# Shaping a nanobody against the LRIT1 fibronectin domain

The surface in question is a patch of strands and loops on the fibronectin type-III domain of human LRIT1 (leucine-rich repeat, immunoglobulin-like domain and transmembrane domain-containing protein 1). It mixes hydrophobic side chains with polar and positively charged ones. The binder is a 123-residue nanobody that starts out with no reliably predicted position on the target.

Target sequence: MVRSVKVVGDTYHSVSLVWKAPQAKNTTAFSVLYAVFGQHSMRRVIVQPGKTRVTITGLLPKTKYVACVCVQGLVPRKEQCVIFSTNEV

Starting nanobody: QVKLEESGGGSVQAGGSLRLSCAASGHTISGYIVGWFRQVPGKEREGVARIDTSDGSTWYADSVRDRFTISQDNAKNTVYLQMNSLKLEDTAIYYCTLGLPFLSGDSPPFVVWGQGTQVTVSS

Folding the sequences together gives this model.
């Protein structure tokens, strides 16, 4: 359901992600999971129905992250995840 | 809604054994990493064991190697942690977790966590 997860903007402390969710119902919320690459526990942001983008703030600069987007309540697949690095300050 | 439910915890004397179960509902475990972490209150969680459900490969922390065995039963959507020769330092809350093997071979991100089950080892 969720596909084409992409980074569309980043700074030294934030990232903006977009995705596609064809045939998603207008009541479908999304989970955005992220962590510093290599950390075992991920943080979660819930994205309200009708939105297919998010900006995550409070990130460390010049740091490699993983982020995944899936329908709320499901487990992400690898195609729903991206690896990115934040910019230097 | 995906959930992981741990069971099989309890109190045991040192040298004894316990078998923990992690039953998944709302999603298959097949194709994912299932792991066990443990936490002593006030300390960071530490990885104990994990299994790649796609090929059966396992990893164990040095502190539990040769005493603990992780296994899977795909038909029951369940993973087990057999804990033998238990020591006082094994006392902790044990958490089951589901991870993404597709992104990293060394340190998979874990995306679903159970509520935890207490294991208490006494002398």
């Amino acid at each position: 359901m969720v596909r084409s997860v992409k980074v569309v903007g980043d700074t030294y402390h934030s990232v903006s992600l977009v995705w596609k969710a064809p045939q998603a119902k207008n009541t479908t919320a999304f989970s955005v999971l992220y962590a510093v690459f290599g950390q075992h526990s991920m943080r979660r942001v819930i994205v309200q129905p009708g939105k297919t983008r998010v900006t995550i703030t409070g990130l460390l600069p010049k740091t490699k992250y993983v982020a995944c987007v899936c329908v709320q309540g499901l487990v992400p697949r690898k195609e729903q995840c991206v690896i990115f690095s934040t910019n230097e300050v | 809604q995906v959930k992981l439910e741990e069971s099989g915890g309890g109190s045991v004397q040192a040298g004894g054994s316990l078998r923990l179960s992690c039953a998944a509902s709302g999603h298959t475990i097949s194709g994912y990493i299932v792991g066990w972490f443990r936490q002593v209150p006030g300390k960071e969680r530490e990885g104990v064991a994990r299994i790649d459900t796609s090929d059966g490969s396992t990893w164990y922390a040095d502190s539990v190697r040769d005493r603990f065995t992780i296994s899977q039963d795909n038909a029951k959507n369940t993973v087990y942690l057999q804990m033998n020769s238990l020591k006082l330092e094994d006392t902790a809350i044990y958490y089951c977790t589901l991870g993404l093997p597709f992104l990293s071979g060394d340190s998979p991100p874990f995306v679903v966590w159970g509520q935890g089950t207490q294991v208490t080892v006494s002398s």

Every structure here, and every gain, loss or tie, is computed rather than measured. Each trial makes one change to the parent sequence, meaning the best design so far. Numbering is sequential along each chain, without an antibody scheme, and changes always refer to the binder.

## Trial 1: S107→T

S107→T is evaluated for its effect on binding, and the predicted call is neutral. Threonine adds a methyl group to this position in CDR3, the third binding loop. Neither version docks convincingly, so there are no contacts to compare, and the parent sequence stays.

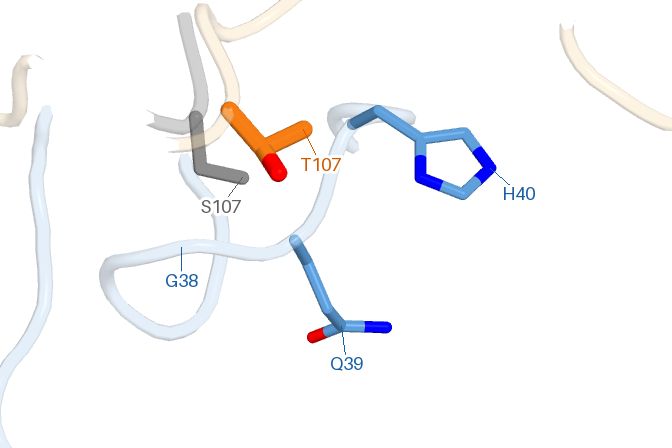
S107→T beside target G38, Q39 and H40, with the old side chain gray, the new one orange and target residues blue. The close-ups each come from a single predicted structure, whose polar contacts are dashed; the text follows the consensus of the predictions, so the two can differ.

## Trial 2: F110→V

F110→V may make the binder more potent than the parent sequence, according to the prediction. A credible complex now appears, in which V110 in CDR3 rests against target H40 and their backbones share a hydrogen bond. Valine favors an extended backbone, which may suit this pairing. The change is carried forward.

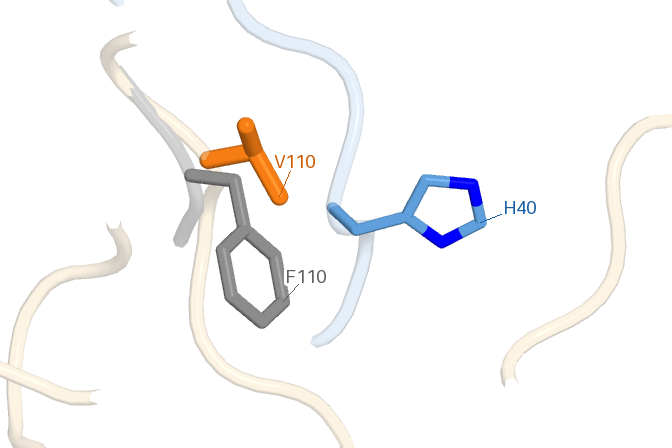
F110→V beside target H40.

## Trial 3: V111→P

Predicted affinity after V111→P: improved. Valine at this CDR3 position contacts target L33 and P76. Proline keeps P76, exchanges L33 for M42, and makes a backbone hydrogen bond to target R44. Its ring may fix the loop in a useful shape while still offering a hydrophobic surface. P111 joins the parent sequence.

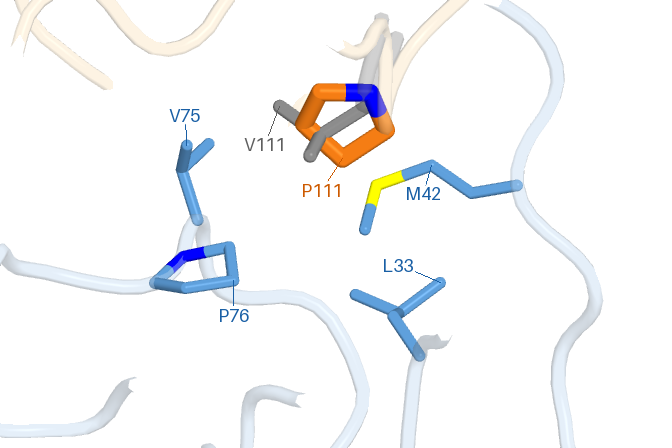
V111→P among target L33, M42, V75 and P76.

## Trial 4: V110→S

Summary for V110→S: a large predicted setback. Both residues make the same backbone hydrogen bond with target H40, so the contacts don't explain the drop. Perhaps the position needs a compact, branched side chain to shape the loop, which neither serine nor the original phenylalanine supplies. V110 stays.

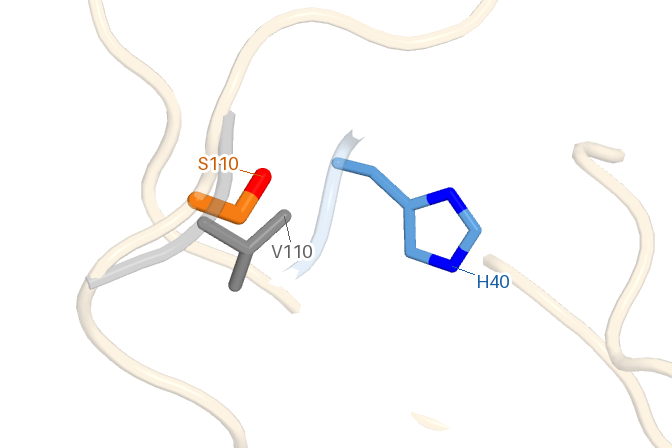
V110→S beside target H40.

## Trial 5: P108→N

Relative to the parent sequence, P108→N is predicted to give an equivalent binder. Proline in CDR3 only grazes target Q39 and H40, while asparagine's backbone hydrogen-bonds to H40. Elsewhere, binder Y32 and V112 gain contacts with target V75, but binder F102 loses target C81. These shifts may cancel, and the change is not kept.

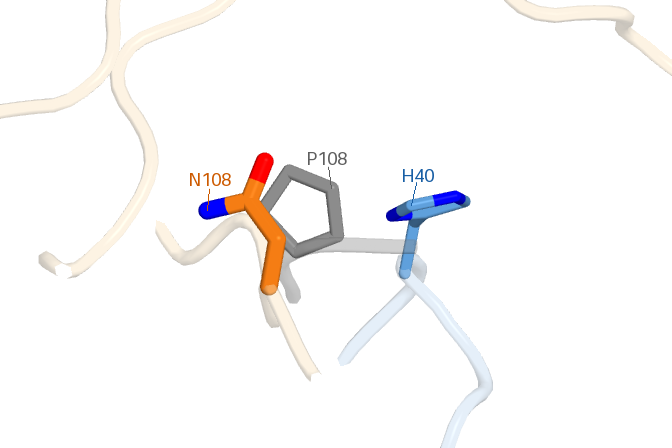
P108→N beside target H40.

## Trial 6: L100→K

Think of L100→K as a major downgrade to predicted binding. Leucine in CDR3 lies against target M42, whereas the lysine variant has no dependable docking position. Burying a charge against this hydrophobic spot is probably costly, so L100 remains.

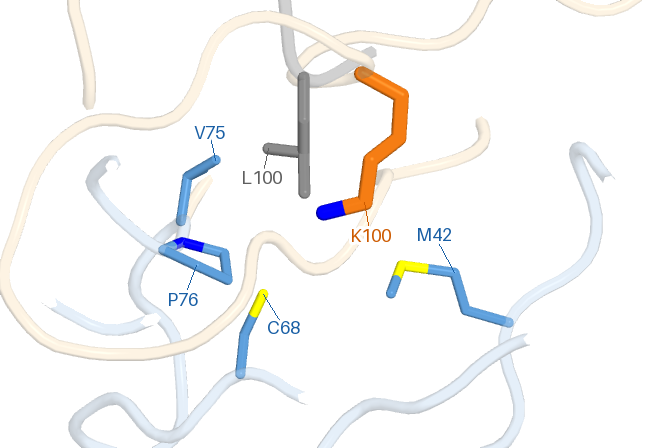
L100→K near target M42, C68, V75 and P76, with the variant laid onto the parent's pose.

## Trial 7: L98→Y

For L98→Y, the computed verdict on binding is strongly unfavorable. Leucine, near the start of CDR3, touches target V75. With tyrosine, the complex becomes uncertain. The larger, rigid ring may not fit the space that leucine fills, and the change is dropped.

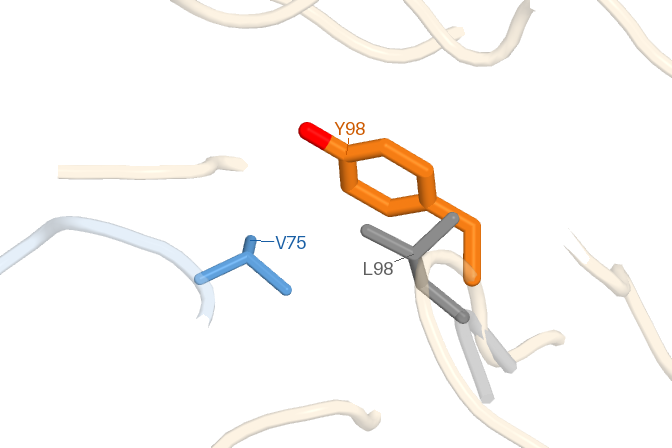
L98→Y near target V75, with the variant laid onto the parent's pose.

## Trial 8: P109→T

P109→T is expected to leave the binder less potent than the parent sequence. Both CDR3 residues contact target M42, and threonine adds a hydrogen bond to the backbone of target Q39. That bond may be worth less than the rigidity proline gives the loop. P109 stays.

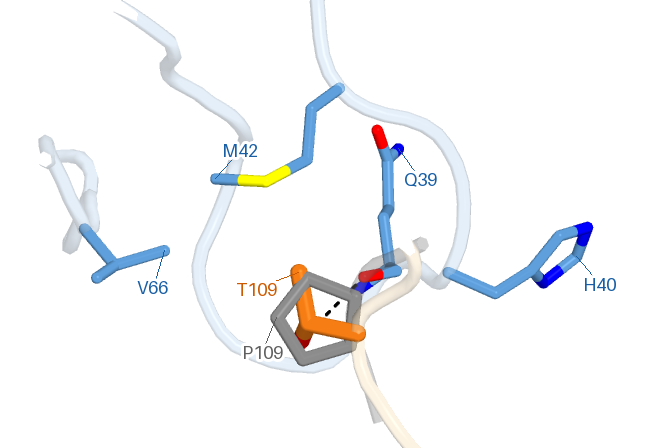
P109→T among target Q39, H40, M42 and V66.

## Trial 9: V112→I

Modelled affinity after V112→I: reduced. Valine, at the end of CDR3, just brushes target V75, and the longer isoleucine sits more fully against it. The extra contact doesn't account for the decline, though the added bulk could disturb nearby packing. The parent sequence is unchanged.

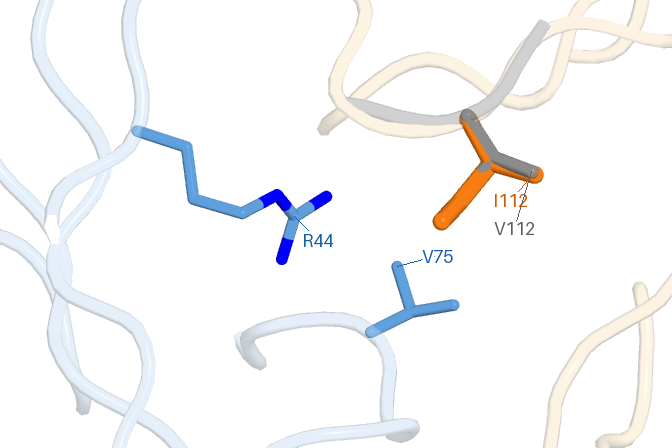
V112→I near target R44 and V75.

## Trial 10: Y32→H

In summary, Y32→H is a severe setback in the prediction. Tyrosine in CDR1 leans on target V75 and hydrogen-bonds to the backbone of target P76. With histidine, no reliable complex emerges. Its smaller, more polar ring probably cannot both cover the valine and reach that backbone. Y32 is retained.

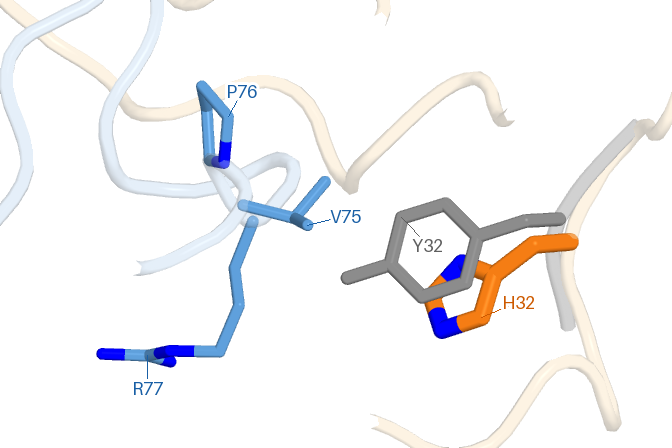
Y32→H near target V75, P76 and R77, with the variant laid onto the parent's pose.

## Trial 11: P111→I

Compared with the parent sequence, P111→I makes a much poorer predicted binder. Isoleucine touches target L33, V75 and P76, but gives up proline's contact with M42 and its backbone bond to R44. As with the earlier valine, hydrophobic bulk seems unable to replace the ring's geometry. Proline stays.

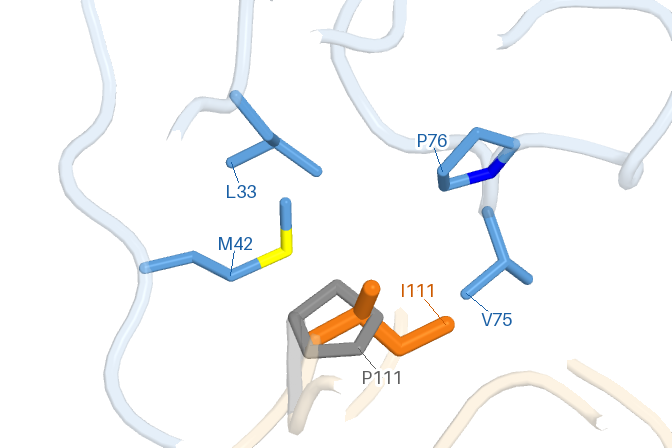
P111→I among target L33, M42, V75 and P76.

## Trial 12: Y32→G

Y32→G counts as a steep downgrade to computed binding. Glycine removes the side chain that meets target V75 and P76, and the binder again has no settled position. Together with the histidine result, this suggests that both tyrosine's ring and its hydroxyl reach matter. The change is discarded.

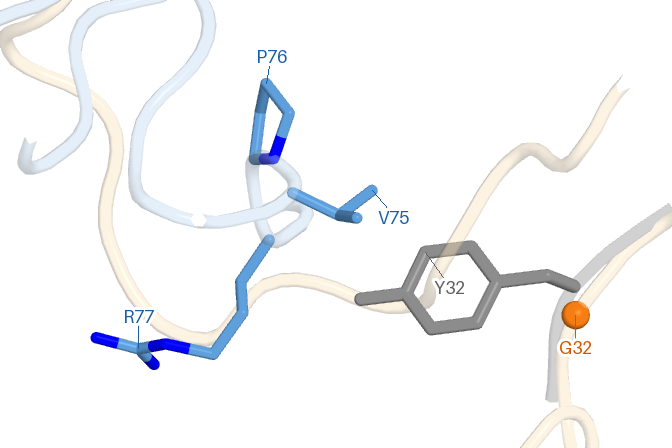
Y32→G near target V75, P76 and R77, with the variant laid onto the parent's pose.

## Trial 13: S107→T

S107→T is evaluated again, now alongside V110 and P111, and the predicted call is strongly favorable. Serine touches target G38 and hydrogen-bonds to its backbone, while threonine instead nestles against Q39 and H40. Binder H27 and Y32 gain hydrogen bonds to the backbone of target V75. Binder S104 gains contact with target F37, although binder L103 leaves target V66.

The extra methyl group seems to reseat the loop, with effects reaching as far as CDR1. This change was neutral in trial 1, plausibly because there was no settled interface to refine. T107 enters the parent sequence.

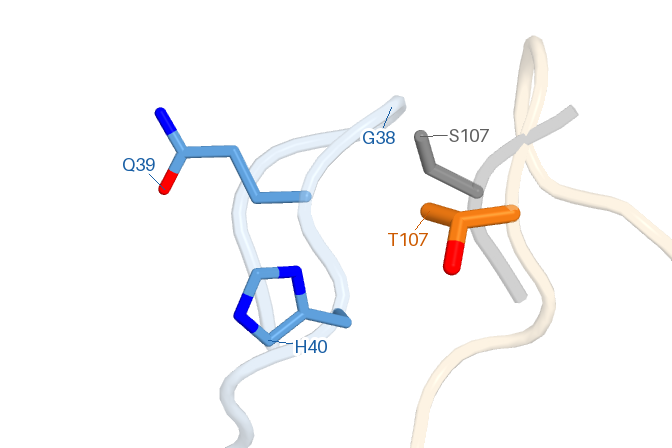
S107→T beside target G38, Q39 and H40.

## Trial 14: F102→M

F102→M may make the binder far less potent, by the computed estimate. Phenylalanine in CDR3 spans target V66, K78 and C81, while methionine holds no lasting contact. Binder L103 picks up C81 and binder T107 picks up target G38, but these apparently cannot replace a broad, rigid ring. F102 stays.

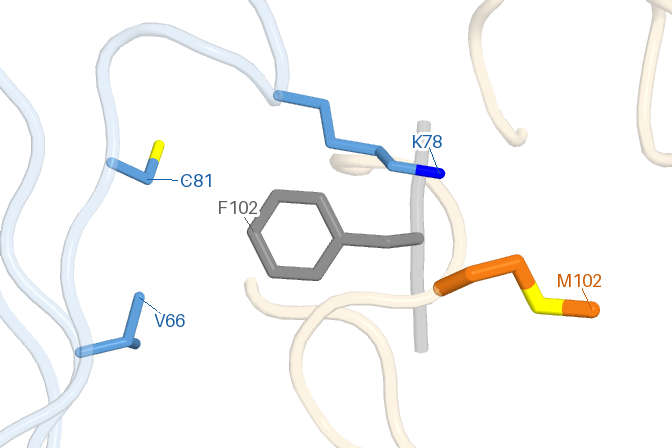
F102→M near target V66, K78 and C81.

## Trial 15: S104→R

Expected affinity after S104→R: sharply reduced. Serine in CDR3 tucks against target F37 and hydrogen-bonds to the backbone of G38. Arginine keeps no consistent contact with the target. It is probably too long for this close approach, and it is not adopted.

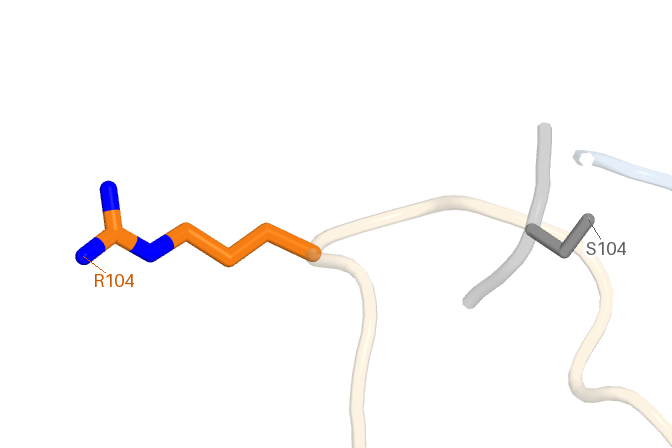
S104→R with the old binder laid onto the new pose, where no target residue is close enough to be drawn.

## Trial 16: P111→V

The summary for P111→V is a heavy predicted setback. Valine keeps target L33 and P76 but loses M42 and the backbone bond to R44. Binder L100 also leaves M42, and binder H27 and Y32 lose their bonds to the backbone of target V75. Proline appears to organize the interface well beyond its own contacts, and it stays.

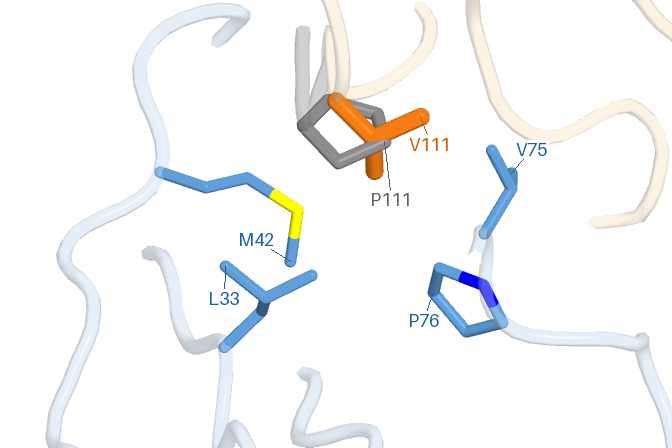
P111→V among target L33, M42, V75 and P76.

## Trial 17: D106→V

Against the parent sequence, D106→V yields a far weaker binder in the model. Aspartate in CDR3 has no persistent target contact, whereas valine reaches target F37. However, binder S104 loses its bond to target G38, and binder H27 loses its contact with target L74 and its bond to V75. Aspartate may support the loop's turn, and it is retained.

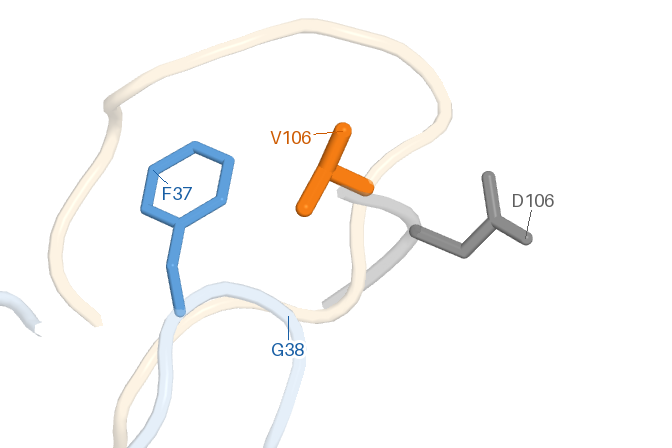
D106→V beside target F37 and G38.

## Trial 18: S104→L

Read S104→L as a large downgrade to predicted binding. Leucine keeps contact with target F37 and adds V66, but forfeits the hydrogen bond to the backbone of G38. Since arginine also fares badly, this position seems to need a small hydrogen-bonding side chain. S104 remains.

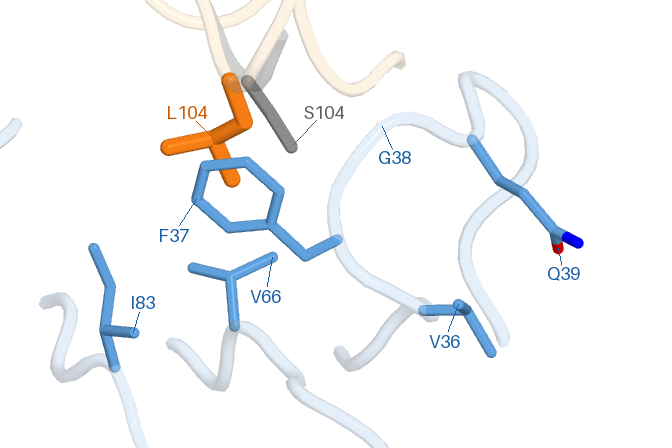
S104→L among target V36, F37, G38, Q39, V66 and I83.

## Trial 19: P101→S

The computed assessment of P101→S is strongly unfavorable for binding. Proline in CDR3 only skims target P76 and K78, and serine makes no stable contact. Binder T107 gains target G38, but binder S104 loses both F37 and G38, and binder P111 loses target L33. Proline probably braces the loop for its neighbors, so the change is set aside.

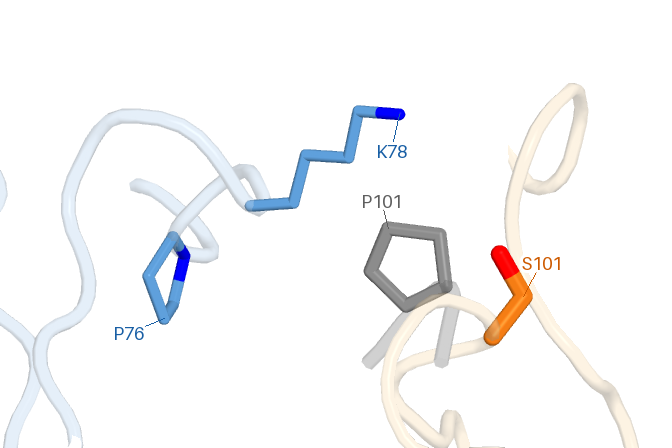
P101→S near target P76 and K78.

## What this target wants from a binder

The best design comes from trial 13 and carries S107→T + F110→V + V111→P. It has a confidently modelled interface and is predicted to bind far better than the starting nanobody.

Final sequence: QVKLEESGGGSVQAGGSLRLSCAASGHTISGYIVGWFRQVPGKEREGVARIDTSDGSTWYADSVRDRFTISQDNAKNTVYLQMNSLKLEDTAIYYCTLGLPFLSGDTPPVPVWGQGTQVTVSS

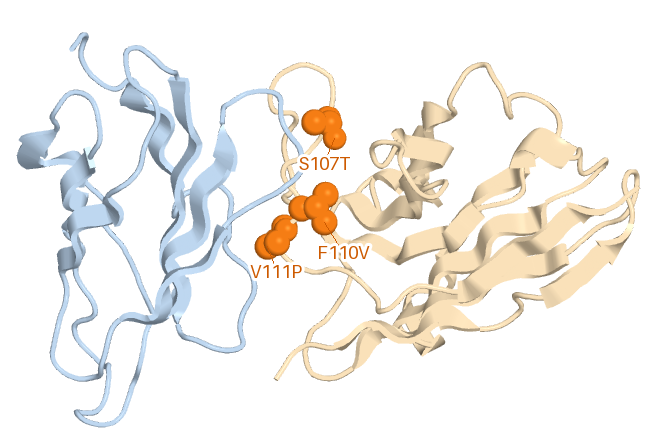
The final complex, with the target pale blue, the binder pale orange and side chains that differ from the start shown as orange spheres.

The predictions favor hydrophobic cover for the target's L33, M42, V75 and P76, shared mainly among binder Y32, L100, P109 and P111. They also favor the aromatic ring of binder F102 across target V66, K78 and C81. Binder Y32 and H27 add hydrogen bonds to the backbone of the target's V75 and P76 loop. Framework residues contribute too, with binder V2 on target V75 and binder F37 and W113 on target H40, though none of these, nor H27, is varied here.

Along the target's F37 to H40 loop, the predictions favor compact side chains: a small, polar serine at binder position 104, threonine at 107, and valine at 110, whose backbone pairs with H40. They also favor prolines at 101, 109 and 111 and aspartate at 106, probably to hold CDR3 in shape. Position 108 tolerates asparagine.

The changes to avoid, by these predictions, are a positive charge at 100, extra bulk at 98, 104 or 112, and replacement of the tyrosine at 32 or the phenylalanine at 102. A new local contact is a poor guide by itself, since several variants gain one and still have weaker predicted binding.